The starting design was an antibody Fv modelled against a gammaproteobacterial ATP-binding cassette domain-containing protein. It sat on the target's C-terminal strands and neighbouring loops, a surface rich in basic side chains.

Target sequence: MKLERLRPLLGEPLSLEVPAGCTCFVRGPSGAGKSLLLRAVADLDPNEGEVFVGTLRRSRVPAHRWRRLAGYLPAESHWWEDRVGDHHSHWDLSLLERLGFGAEVLGWQVARLSTGERQRLALARLLSNEPAALLLDEPVANLDSANAERVVGVIRDYQENRRTPILWVSHGSENETTPCRGTLWLKKGRVVKLETAWN

Starting design: VH: QVQLVESGGGVVQPGRSLRLSCAASGFTLNNNVMHWVRQAPGKGLEWVALIIPVLNDTYYSDSVKGRFTISRDNSKNTLYLQLKSLRPDDTAVYYCVGEYITDEGYYLEHWGQGTLVTVSS VL: DIQMTQSPSSLSASIGDRVTITCRASRHVDNDVNWYQHKPGRAPKLLIYEASNLHAGVPSRFSGSGSGTDFTFTISSLQPEDFATYYCQQLGPDSSAFGGGTKVDIK

Computed backbone of the complex, before any changes:
């Protein structure tokens, strides 16, 4: 995944390449622009510059197709139907099991879900689109340690099997087992530090 | 152990130039925002300039803009401040300073001992 | 450039006193204010960052508060080693500014 002079809302242009199978963690204090960067890559807010996933250039891909390719998981998931199962035409039952759910969860009302359950099911829904890149906004922030480990394991296996490039917004304490990684530090919309171990 | 050592200070006449150096050890200039901060005799601290490593963006206080240039040499792990068109009010101890960033904030963590620049006719 | 107006410029205090120093920014700076201790012949030392976070190894008698434009630094019980000059600092992504300093003297 390649960012070319990408300018998020309230940010400065930045360029970054995240190799296939590698994760770039996005860190910085509150208000650094971490979520705005992910939203810019996903083309959800006004922005400038270009993004590539593999050979696909964002400016030459229809917006609805781009948002399936560059899978964005927001910190707070959005649900628009009454029941969980109605949010996607296909659900991977083995993925649901790995996230701590039986198949019966698809019949549950969204209103009865905890914040942690909503987030794990949002990840399952996102991965059902088979995205070519992942944009993860604090995917484990509201989870207990057991469920955080389930989510990290699922993301790691998805990345290994598909060589998925990932941008991962986190506080950095829960996630340092990937061998190909970098950390991008933001300060009020500006990249101030980049540490990489891409090989 | 982080160590920043400034050099290149001295006595110069107004209108002349100097180049200050800061040798870093235990701290990589390539990965961290670096600053110059000065203190005139009997005065407080004054921020002078910063350099951001990723894009080599440089920023200056209004008091030195257009006269001073901050730069670095990553192969030598050395920060520079080129002082041009020096004035008597540029007389100060000049500190090389390393910035740290965390998830909670950012601050000036590592300071050198300083090098004295005296601009006197 | 942002201006940081620090007061008082000096004060005299006894061991055990509560010391309060204020800083006002010329515009809104969120909580981007740090506090440093500076002793003659030594490099400045960070005490407080982002208005209220205590730096590692700094005694708990030091504290900071505020946001926006008005910031406060407090020493709850002054110790002999605390006689120094204190500075507030605004630190942004592309600029910085220090307050004029507060000299804390023995009296």

All structures and changes in binding described here were computed, not measured. Numbering is sequential along each chain, not Kabat. Antibody residues are marked heavy or light; unmarked residues are the target's.

Acidic side chains formed salt bridges across the site: heavy D103 with R27, heavy E99 with K187, light D30 and D32 with K188, and heavy D57 and light D94 with R190. Heavy V33, I52 and V54 covered the strand around V192, while heavy I101 lay against P29 and W185. Each mutant was built on and compared with the template, the best design up to that point.

## Heavy I101V, light D32N

With heavy I101V and light D32N, predicted affinity fell far below the template's. No reliable pose emerged. Valine shortened the CDR-H3 side chain that had rested on P29 and W185, and asparagine removed a charge facing K188. Either could have been responsible, and both were dropped.

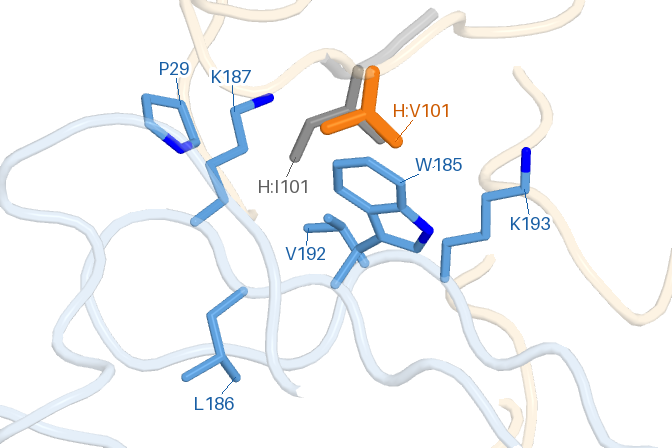
Heavy I101V near P29, W185 and V192, with the old side chain gray, the new one orange and target residues blue. Each close-up shows one of several predicted models, with close polar atoms joined by dashes; the description keeps to bonds found in a majority of the models.

## Heavy D57T and T102S, light V29I

As a result of heavy D57T, heavy T102S and light V29I, computed affinity decreased. In CDR-H2, heavy T57 could not keep the aspartate's salt bridge to R190. Heavy 102 remained marginal, and light 29 stayed off the target. The heavy E99 bridge to K187 also disappeared, so weaker charge pairing may explain the decline. The template stood.

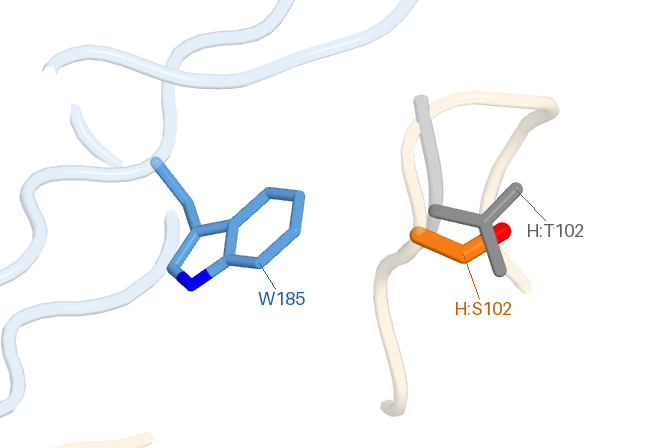
Heavy T102S beside W185.

## Heavy L55R

Heavy L55R was expected to raise affinity for the target. The CDR-H2 leucine had only grazed P13, whereas arginine hydrogen-bonded to its backbone. A long hydrogen-bond donor probably suited this edge of the site, and the mutant became the template.

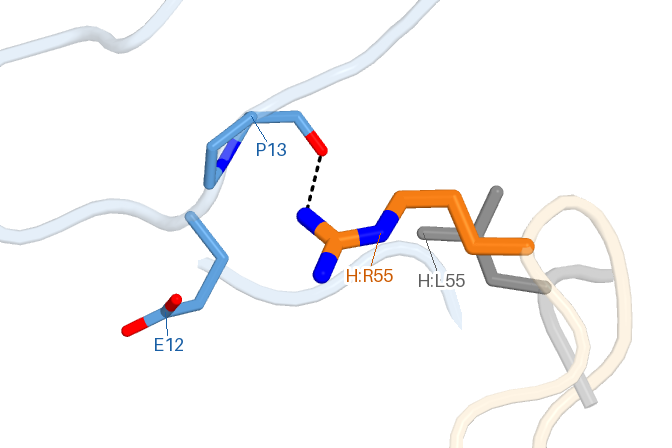
Heavy L55R with E12 and P13.

## Heavy Y100E, light L91I

The predicted outcome of heavy Y100E with light L91I was a gain in binding. The contacts did not explain it: neither side chain at heavy 100 engaged the target consistently, and light 91 only brushed K187 before and after. Extra negative charge near a basic surface might have helped. Both mutations were carried forward.

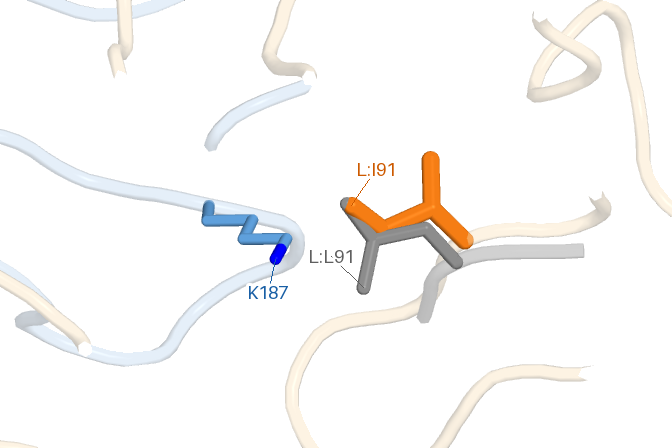
Light L91I beside K187.

## Heavy N31S and D103E

In silico, the affinity of the heavy N31S and D103E mutant declined sharply. Heavy 31, in CDR-H1, stayed at the fringe of the strand. In CDR-H3, heavy E103 lay against W185 and lacked the aspartate's salt bridge to R27. The extra methylene may have misplaced the charge, though this mutation was not tested alone. Neither was kept.

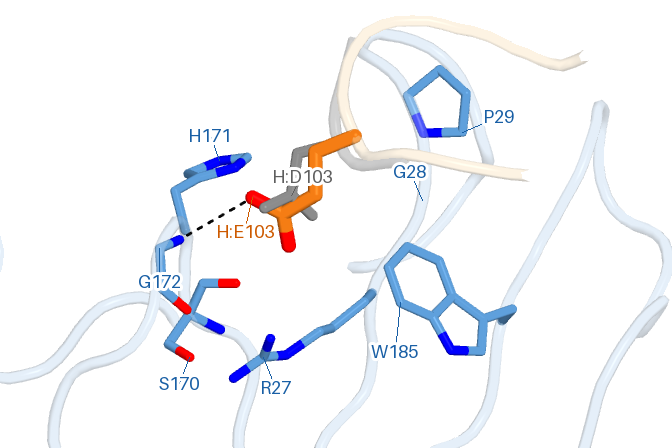
Heavy D103E among R27, G28, H171 and W185.

## Heavy N31D, V33I and T102K

With heavy N31D, V33I and T102K, the modelled grip on the target was tighter than before. Heavy D31 gained a salt bridge to K193, despite the like charge of E195 nearby. Heavy I33 still covered V192, and heavy K102 remained peripheral.

Elsewhere, heavy I101 exchanged P29 for V192 and K193, heavy D103 gained a hydrogen bond to the G28 backbone, and heavy R55 lost its bond to P13. The new charge pair was a plausible contributor, but the credit could not be divided. All three mutations entered the template.

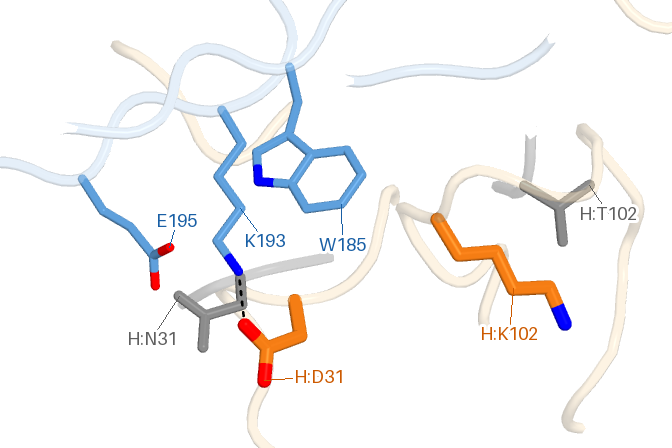
Heavy N31D and T102K with W185, K193 and E195, the old binder laid onto the new pose.

## Heavy V54A, D57T and K102R

Heavy V54A, D57T and K102R brought a decline in predicted affinity. Alanine kept the valine's contact with V191 and V192 but no longer reached K193. Heavy 57, by now only grazing R190, lost steady contact, and heavy 102 stayed marginal. Heavy Y106 also lost its hydrogen bond to the L186 backbone. Thinner packing along the strand may have contributed, and the set was discarded.

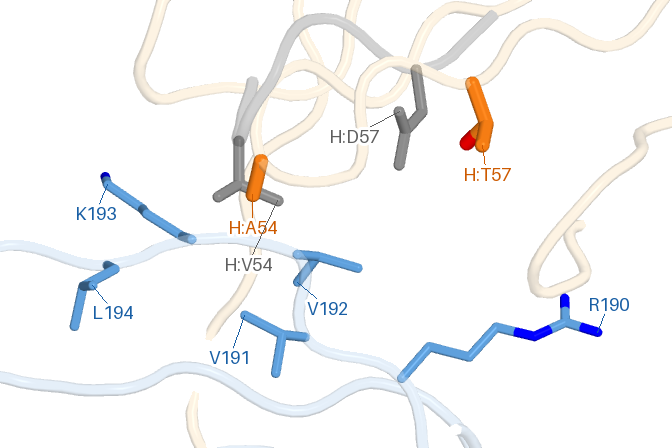
Heavy V54A and D57T along the strand from R190 to L194.

## Heavy D103T

As a result of heavy D103T, computed affinity decreased. Threonine still lay against R27 and W185, but the salt bridge and the hydrogen bond to G28 were gone. Packing apparently could not replace a carboxylate here, so the aspartate stayed.

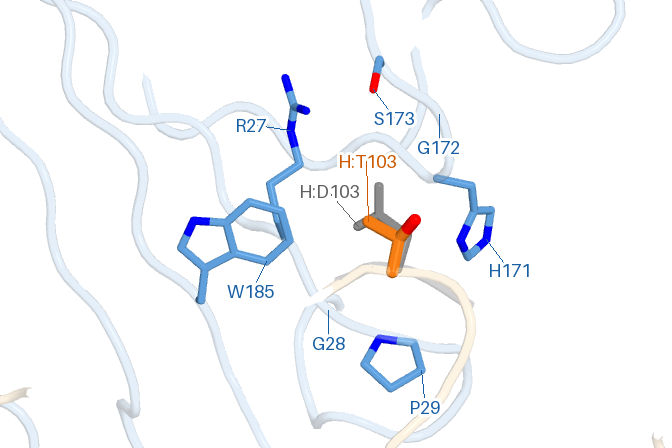
Heavy D103T with R27, G28 and W185.

## Heavy I101L

Heavy I101L was expected to lower affinity greatly. Isoleucine had fitted against W185, V192 and K193, whereas the leucine mutant could not be placed with confidence. The two are equally large and similarly hydrophobic, which suggested that shape mattered. Branching at the beta carbon was probably not sufficient, since the earlier valine mutant had also fared badly, albeit with a second mutation. Isoleucine was retained.

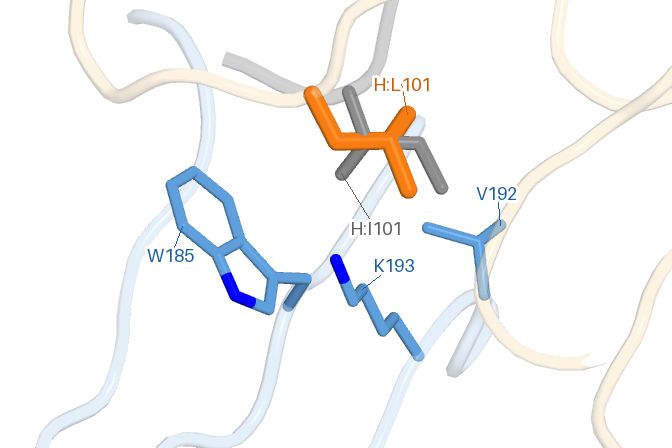
Heavy I101L with W185, V192 and K193.

## Heavy D103S

The predicted outcome of heavy D103S was a loss of binding. Serine only skimmed R27, G28, P29 and W185, reproducing neither the salt bridge nor the backbone hydrogen bond. Alongside threonine and glutamate, this suggested a need for both the charge and the length of aspartate. The template was unchanged.

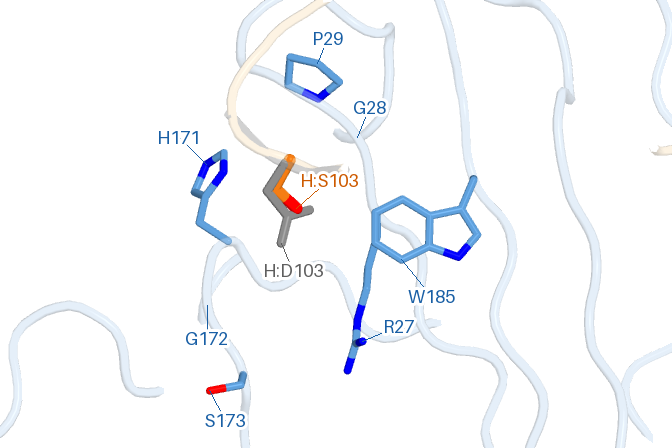
Heavy D103S with R27, G28, P29 and W185.

## Heavy K102M, light G92W

In silico, the heavy K102M and light G92W mutant fell far behind the template in affinity. Methionine lost the lysine's faint contacts. In CDR-L3, tryptophan lay against K188, but the glycine's backbone hydrogen bond to K187 was absent. Light D32 gained a salt bridge to K187 while heavy D31 lost its own to K193, suggesting that the bulky ring had shifted the pose. Both mutations were dropped.

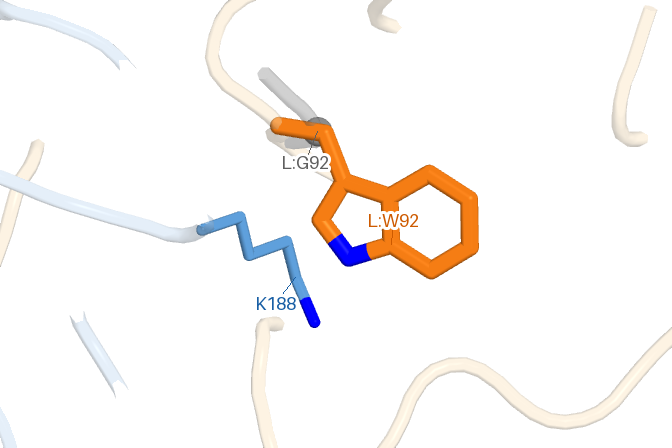
Light G92W beside K188, the old binder laid onto the new pose.

## Heavy D31R and P53R

With heavy D31R and P53R, the modelled grip was far looser, and no dependable pose was found. The first put a positive charge where aspartate had paired with K193. The second replaced a rigid CDR-H2 proline skirting V192 with another cation. Repulsion or a changed loop shape could have been the cause, and neither mutation was kept.

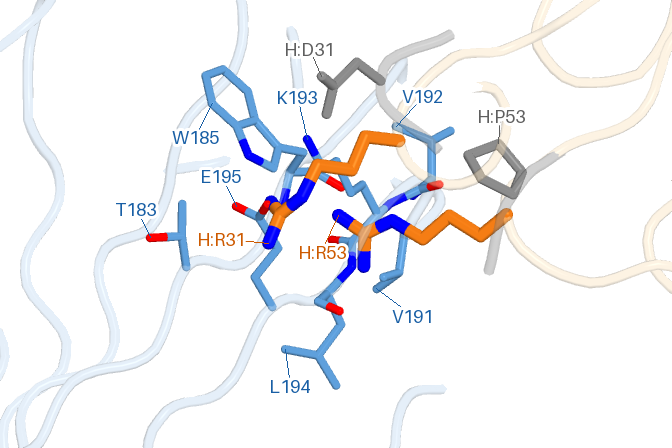
Heavy D31R and P53R near V192, K193 and E195, the mutant laid onto the earlier design's pose.

## Heavy I33F, D103E and Y106L

Heavy I33F, D103E and Y106L produced a steep decline in predicted affinity. The complex was too uncertain to read new contacts from. Phenylalanine added bulk at V192, glutamate lengthened the partner of R27, and leucine removed the tyrosine that had packed against P29 and K187 and bonded to the L186 backbone. Any of these might have mattered; all were discarded.

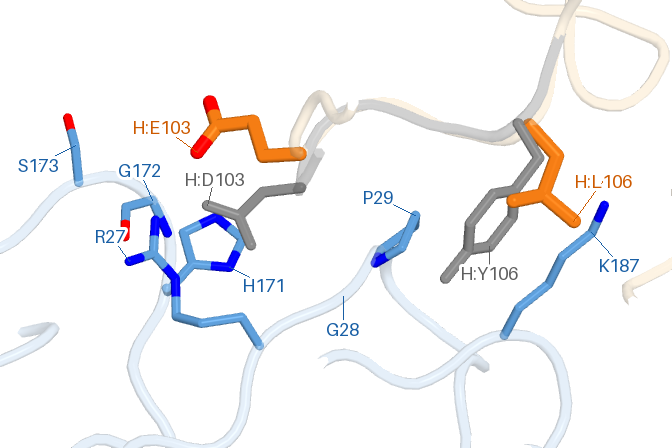
Heavy Y106L and D103E near R27, P29 and K187, the mutant laid onto the earlier design's pose.

## Heavy V54A, Y106F and L108P

As a result of heavy V54A, Y106F and L108P, computed affinity decreased. Heavy A54 made a main-chain hydrogen bond with V192 but stopped packing against V191 and K193. Heavy F106 spread onto G28, W185 and V192, yet lost the bond to L186, presumably for lack of a hydroxyl. Proline at heavy 108, off the interface, might have altered CDR-H3. Broader packing by the ring did not yield a net gain, and the template stood.

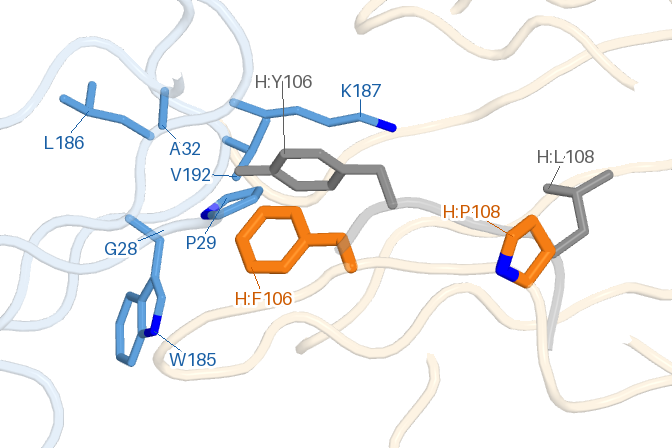
Heavy Y106F and L108P, with P29, W185, L186 and K187.

## Heavy P53E and E104G, light I91W

Heavy P53E, heavy E104G and light I91W were expected to lower affinity drastically. No convincing pose resulted. The original side chains had only brushed V192, P29 and K187, respectively, so lost contacts explained little. Removing a proline, adding a glycine or inserting a large ring may have disturbed the loops. None was carried forward.

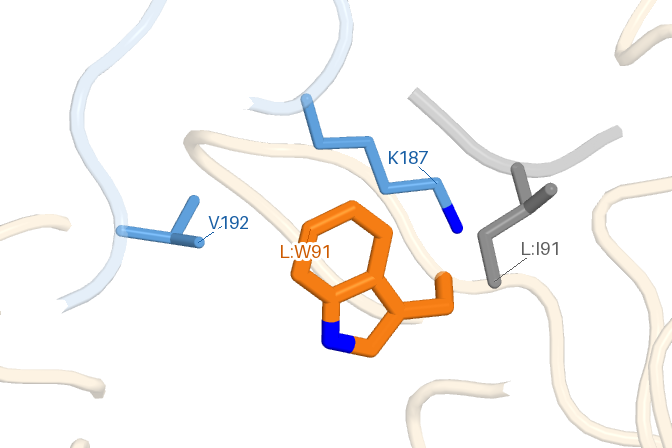
Light I91W near K187 and V192.

## Heavy R55L, light P93L

The predicted outcome of heavy R55L with light P93L was a loss of binding. Heavy 55 had no steady contact either way. Light L93 added K187 to the proline's partners, K188 and R190. Heavy D57 regained its salt bridge to R190, but heavy D31 lost its bridge to K193 and heavy I52 left V192. Losing the proline may have loosened CDR-L3, though the reversion could also have contributed. Both were dropped.

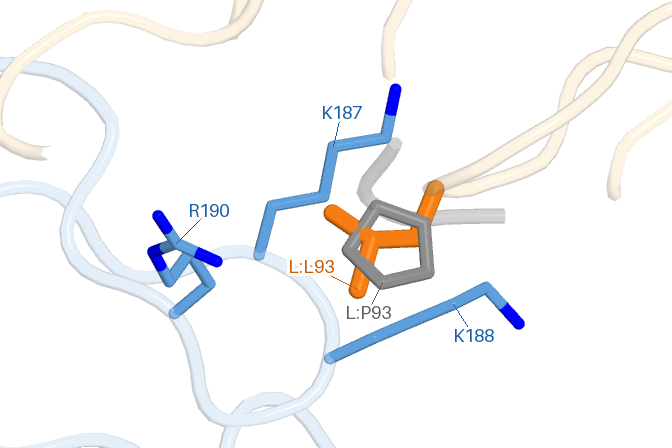
Light P93L with K187, K188 and R190.

## The final design and the target's preferences

The best design carried heavy N31D, V33I, L55R, Y100E and T102K with light L91I. Its predicted binding was far better than the start's, with moderate confidence in the interface.

Final design: VH: QVQLVESGGGVVQPGRSLRLSCAASGFTLNDNIMHWVRQAPGKGLEWVALIIPVRNDTYYSDSVKGRFTISRDNSKNTLYLQLKSLRPDDTAVYYCVGEEIKDEGYYLEHWGQGTLVTVSS VL: DIQMTQSPSSLSASIGDRVTITCRASRHVDNDVNWYQHKPGRAPKLLIYEASNLHAGVPSRFSGSGSGTDFTFTISSLQPEDFATYYCQQIGPDSSAFGGGTKVDIK

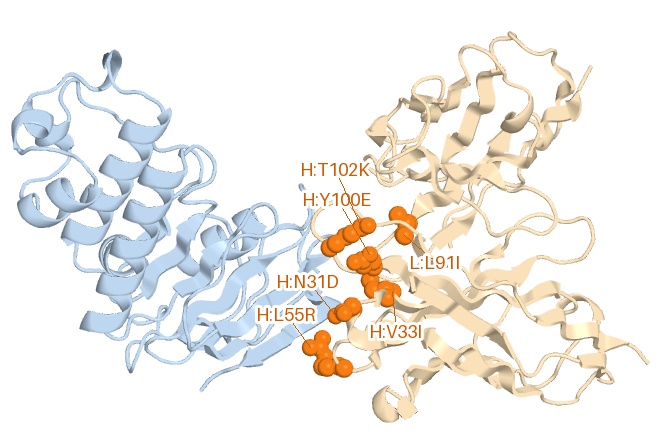
The whole final complex, target pale blue and binder pale orange, with side chains that differ from the start as orange spheres.

The predictions favored an aliphatic centre ringed by carboxylates. Heavy I33, I52, V54 and I101 covered V192 and its surroundings. Around them, heavy D31 paired with K193, heavy E99 with K187, heavy D103 with R27, light D30 and D32 with K188, and light D94 with R190. Heavy Y59, heavy Y106 and the light G92 backbone supplied hydrogen bonds.

Single mutations gave the clearest support to isoleucine at heavy 101, aspartate at heavy 103 and arginine at heavy 55, although that arginine's contact did not persist. Less certainly, because the changes came in combination, the predictions argued against cations facing K193, aromatic bulk at heavy 33 or light 91 and 92, trimming heavy V54, and replacing heavy Y106, heavy P53 or light P93.